The target is a phage protein: MNKKRQLLQQVKVVIHKLEKDYVKDINSGILQLIYKRYKKALEILENNEDIKGITIVGGVRAYMDSYNDYPHALLEELHKAETIIKELINR

The starting minibinder is: MSEVLEKAKKAKSKKEVFKIAIDYLKEKVKDKKVLNQFIEILKNEKKKEDAQKAVKEMMKIADKNGVDPSKYYIFAQIGFIIKIAQKKN

Structure prediction before any mutation:
């Protein structure tokens, strides 16, 4: 599976987790921002647009700056997506 | 669940968990000056067991040293490990 398709799959995993486990939290604050960035990333990938428009890098940092609970399941999925996009753009 | 968290959960003591945390930092942090500061934070945390404070201190040091935001997951892992240590003898 190429990296672009891997990213698409991981973006979907993140969106699903946010919609399933954080359904109220994605309506405001930093989790809304993260959620909107992932929804935009999904749109870019599905429409085969320029991946340089994807702005999901920094989501783990943003969460950790805003919250103190550090949910490893969510942060792990965010980290996976951020790693893939960084590899696609610059390595 | 990550390999380092599985190791920490299987550890028999707080001492062993903090050794795992130090080894993890040594693997992930190349800058020896930054690494030493992180290790000092962990040594102090062994007595206090305040994961939130330890993580925030490490994040401040990372910011001062220009650490890439994509690497901040390291600090999330440290926070999880400290919480695991809190449940050990």

All structures and effects here come from computational prediction rather than measurement, so real binding may differ.

The first mutant, E45P, leaves predicted affinity about the same. Position 45 lies in the binder's third helix, where neither glutamate nor proline keeps a stable contact with the target. The starting design remains the running best.

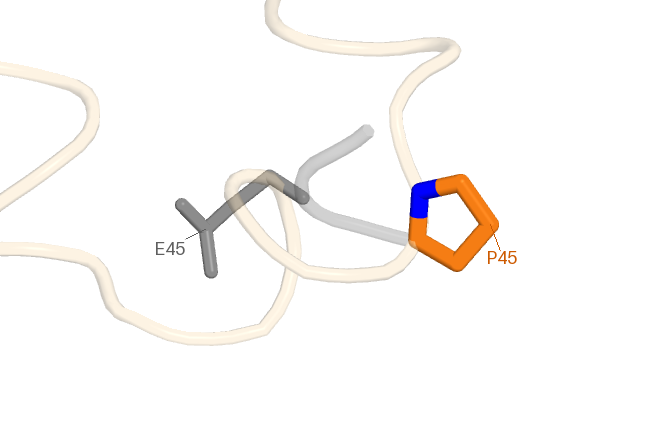
E45P, with the old binder overlaid on the new pose, the old side chain gray and the new one orange; target residues, blue elsewhere, are too distant to appear. The close-ups each come from a single predicted structure, whose polar contacts are dashed; the text counts only contacts that most of the models share.

With S70E, predicted affinity holds steady. Ser70, in the binder's fifth helix, hydrogen-bonds to the target's Lys86, whereas glutamate only rests against it. Elsewhere, binder Tyr72 gains a hydrogen bond to target Arg61 while binder Phe80 loses some packing, so gains and losses may cancel. The swap is not kept.

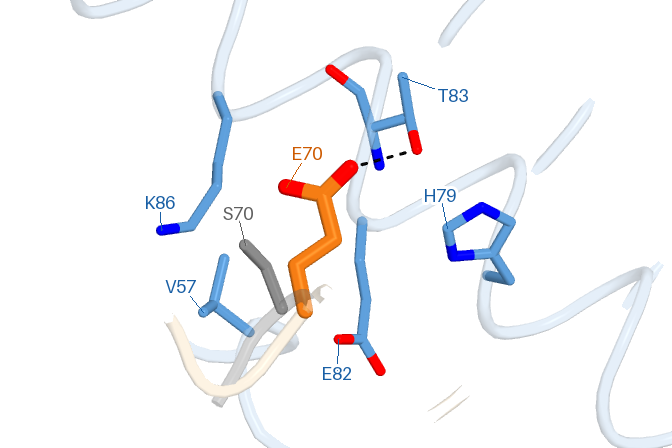
S70E beside target Val57, His79, Glu82, Thr83 and Lys86.

Q52L/M59L makes predicted affinity fall. In the binder's fourth helix, Gln52 lies against target Asn68, and Met59 against target Met64 and Asp65. With both leucines, the binder cannot be placed reliably. Branched leucine may fit less well than these flexible side chains, but neither swap can be blamed alone.

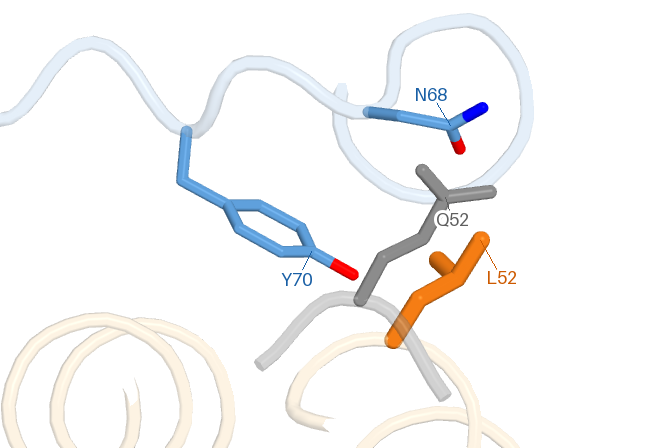
Q52L near target Asn68 and Tyr70.

D63Q barely moves predicted affinity and is set aside. Asp63, in the binder's fourth helix, forms a salt bridge with target Arg61, which neutral glutamine only grazes. This charge pair therefore seems dispensable.

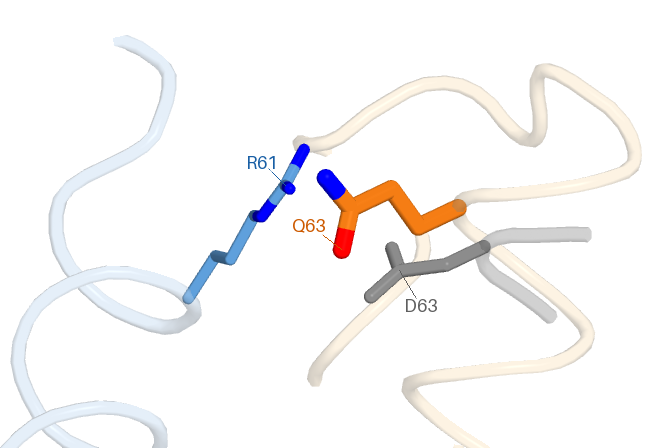
D63Q opposite target Arg61.

After F75R, predicted affinity falls. Phe75, in the binder's fifth helix, just brushes target Met64, yet the arginine mutant has no dependable binding pose. A charge is probably costly in this nonpolar spot, whether for docking or for the binder's own fold.

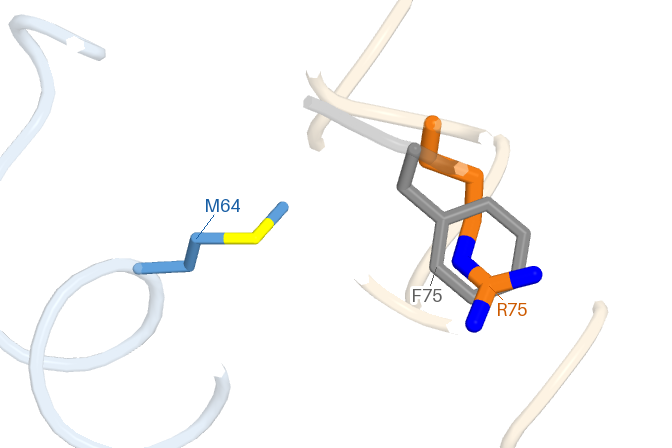
F75R next to target Met64.

A76L also lowers predicted affinity. The binder's Ala76, on the same helix, sits against target Met64, and with leucine the docking becomes uncertain. A likely reading is that the space accommodates a methyl group but not a much larger side chain.

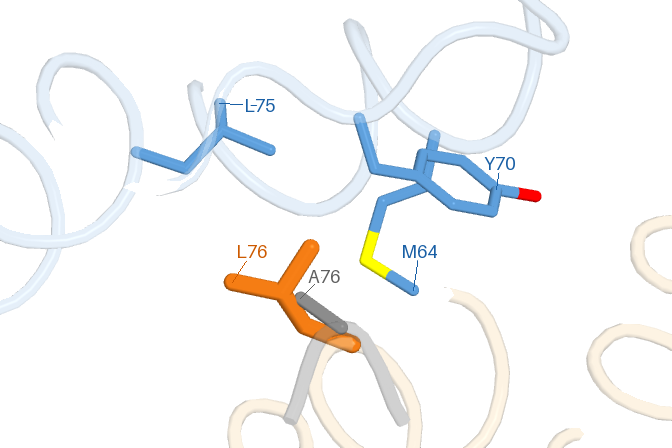
A76L among target Met64, Tyr70 and Leu75.

Q52A/Y72E leaves predicted affinity level and is not carried forward. Binder Ala52 retains the contact with target Asn68 and adds target Tyr70, while binder Glu72 leans on target Arg61 as the tyrosine does. The salt bridge and hydrogen bond from binder Asp68 and Ser70 to target Lys86 disappear, perhaps offset by new packing elsewhere.

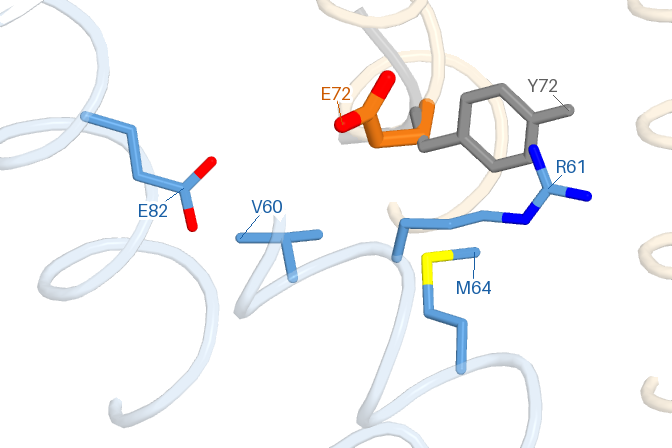
Y72E with target Val60, Arg61, Met64 and Glu82.

For L5K, predicted affinity is essentially unchanged. Leu5, in the binder's first helix, touches target His72, but lysine finds no lasting partner. That contact appears to contribute little, and the running best keeps its leucine.

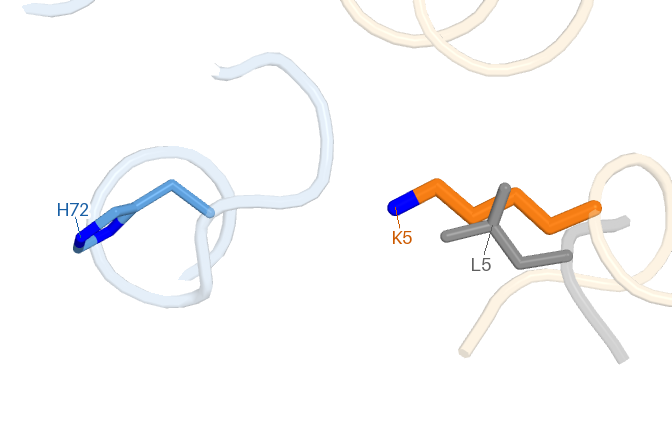
L5K alongside target His72.

S70D brings no real change in predicted affinity and is left behind. Aspartate trades the binder serine's hydrogen bond to target Lys86 for a salt bridge. Exposed charge pairs often gain little because water already solvates both partners, which may explain why an acid here offers no advantage.

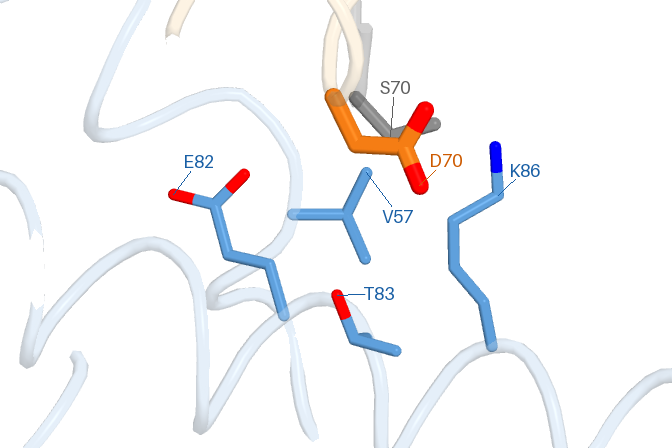
S70D near target Val57, Glu82, Thr83 and Lys86.

With F75W, predicted affinity falls. Binder Phe75 has only a glancing contact with target Met64, and tryptophan leaves no trustworthy pose to inspect. Since arginine also fares poorly, size may matter here as well as charge.

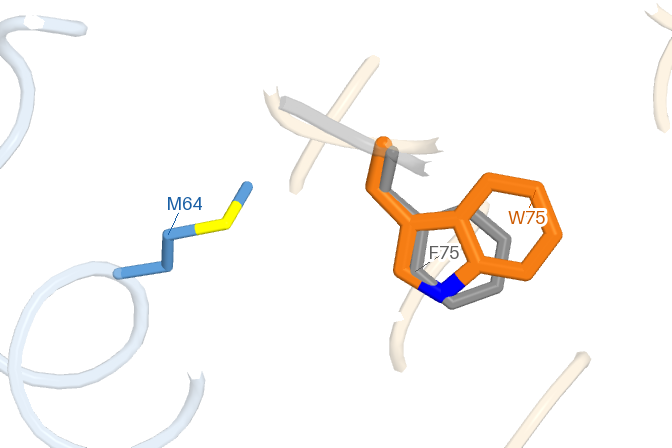
F75W beside target Met64.

G79Y raises predicted affinity and becomes the running best. Gly79, in the binder's fifth helix, makes no steady contact, whereas tyrosine reaches the target's Tyr70. Packing between the two aromatic residues plausibly outweighs the contacts lost between binder Val55 and target Tyr70, and between binder Phe80 and target Pro71.

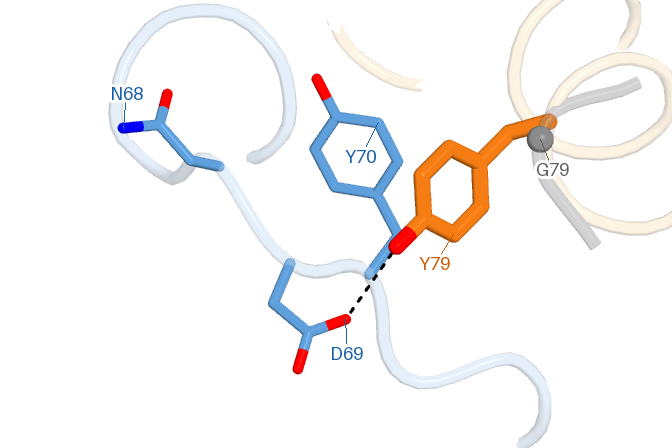
G79Y with target Asn68, Asp69 and Tyr70.

On this new background, Y72D/Y79F makes predicted affinity fall sharply. Binder Asp72 still lies against target Arg61 and adds a salt bridge to it, while binder Phe79 keeps target Tyr70 and adds target Asp69. Among other shifts, binder Met59 leaves target Asp65, and binder Asp68 loses its salt bridge to target Lys86. These mixed changes do not explain so large a fall, and the two swaps' effects cannot be separated.

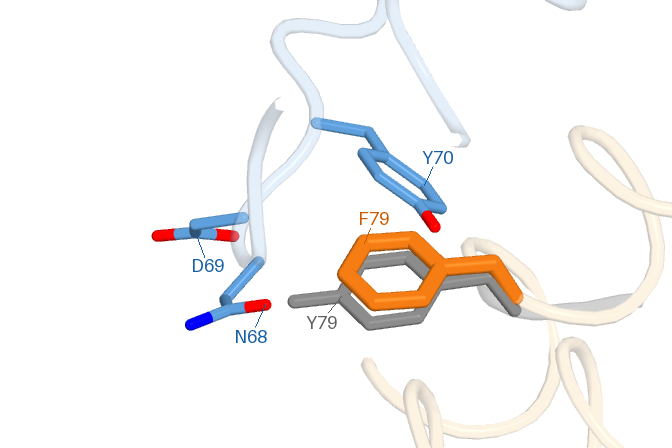
Y79F near target Asn68, Asp69 and Tyr70.

S2E/Y73D produces another steep fall in predicted affinity. Binder Ser2 is a loop residue without a stable target contact, but Tyr73, in the binder's fifth helix, spreads across target Leu75, Glu76 and His79. The mutant cannot be docked with confidence. Replacing a broad ring with a short acid near target Glu76 is the likelier cause, although that swap is not tested alone.

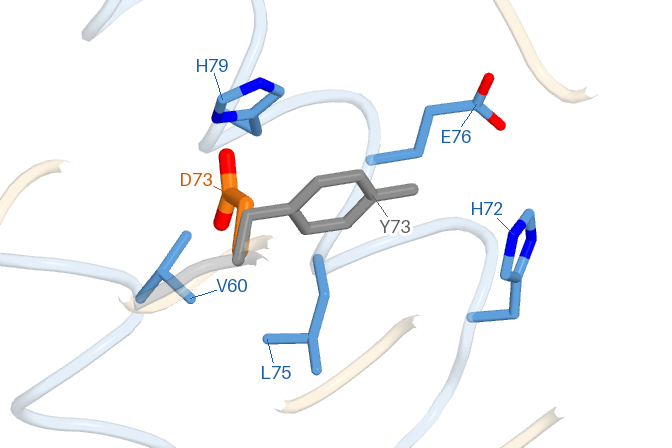
Y73D, overlaid on the earlier design's pose, with target Val60, His72, Leu75, Glu76 and His79.

Under D63T/Y72F, predicted affinity stays put, as does the running best. Binder Thr63 replaces the salt bridge to target Arg61 with a hydrogen bond and packing, and binder Phe72 preserves the tyrosine's contact with that arginine. In this combination, neither the charge nor the tyrosine hydroxyl seems necessary.

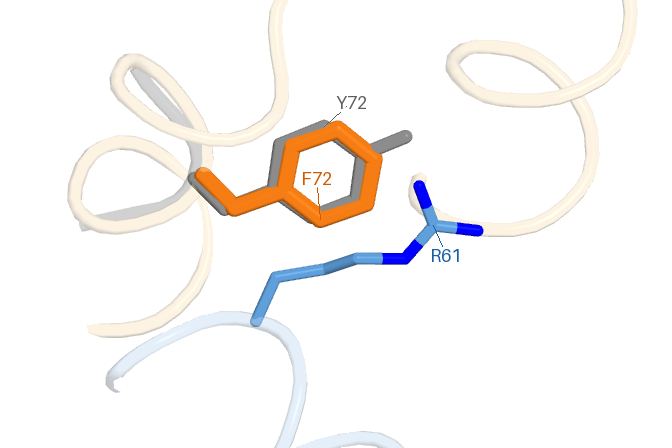
Y72F next to target Arg61.

With V17A/F80W, predicted affinity rises, and both swaps join G79Y in the running best. Position 17, in the binder's second helix, has no steady target contact before or after. Binder Trp80 keeps the phenylalanine's contacts with target Tyr70 and His72, reaches target Leu75, and hydrogen-bonds to the backbone of target Tyr70, while binder Leu5 slips off target His72. Tryptophan's larger ring and NH donor probably account for the gain, though V17A may contribute.

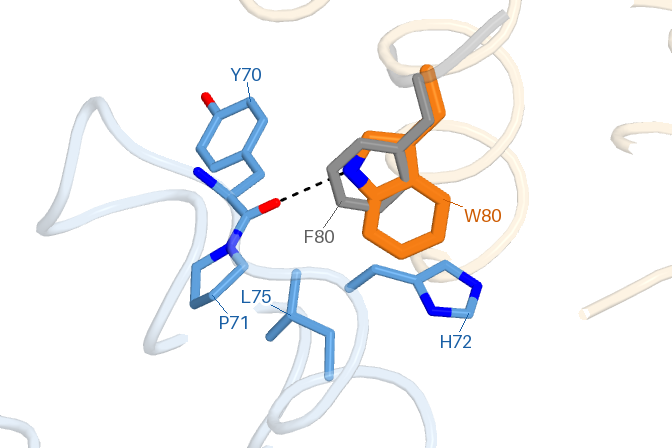
F80W among target Tyr70, Pro71, His72 and Leu75.

F75I lifts predicted affinity further and enters the running best. Where the binder's phenylalanine merely skims target Met64, isoleucine packs against it. Binder Val55 also regains target Tyr70, and binder Tyr79 hydrogen-bonds to target Asp69, although binder Pro69 leaves target Arg61. Unlike arginine or tryptophan, a compact hydrophobic residue may let the surfaces settle together.

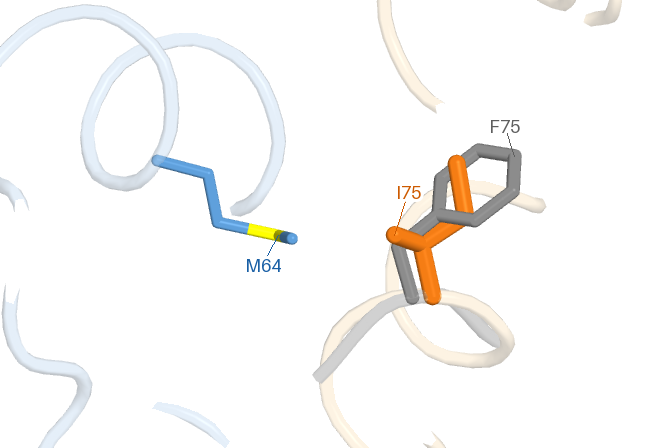
F75I alongside target Met64.

Y73Q causes predicted affinity to fall and is dropped. The binder's glutamine hydrogen-bonds to target Glu76 and still touches target His79, but gives up the tyrosine's packing against target Leu75 and Glu76. The new bond apparently cannot replace the ring's broad coverage.

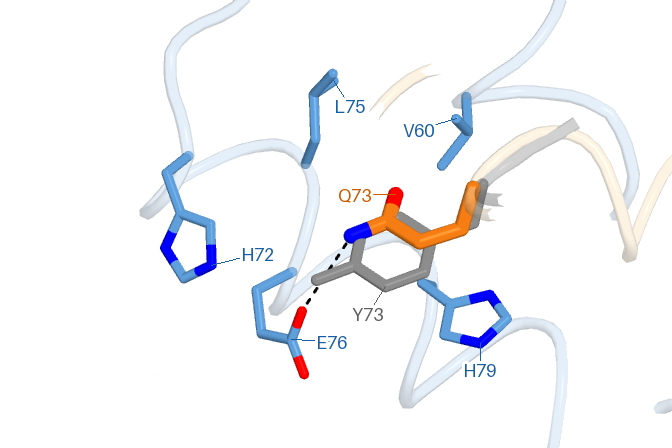
Y73Q with target Val60, His72, Leu75, Glu76 and His79.

The best design overall carries V17A/F75I/G79Y/F80W, with a confidently modelled interface and predicted affinity far above the start. Its sequence is: MSEVLEKAKKAKSKKEAFKIAIDYLKEKVKDKKVLNQFIEILKNEKKKEDAQKAVKEMMKIADKNGVDPSKYYIIAQIYWIIKIAQKKN

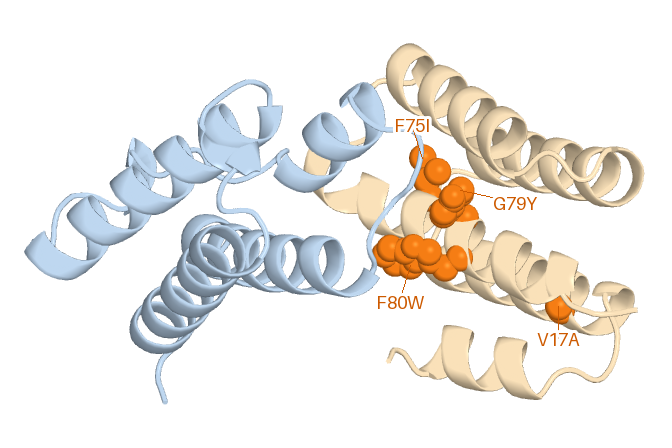
The final complex, with the target pale blue, the binder pale orange and side chains that differ from the start as orange spheres.

For this target, the predictions favor close packing from the binder's fifth helix, supported by its fourth. They favor tyrosine at binder position 73 across target Leu75, Glu76 and His79, and tyrosine at 79 and tryptophan at 80 around target Tyr70, where both rings also offer hydrogen bonds. Against target Met64, the preferred binder residues are compact Ile75 and small Ala76, with Met59 worth retaining. Polar contacts to target Arg61 and Lys86 look more negotiable, and no mutant that adds a salt bridge there improves predicted affinity. In the binder, the predictions argue against arginine or tryptophan at 75, leucine at 76, losing the ring at 73, and the pairs Q52L/M59L and Y72D/Y79F.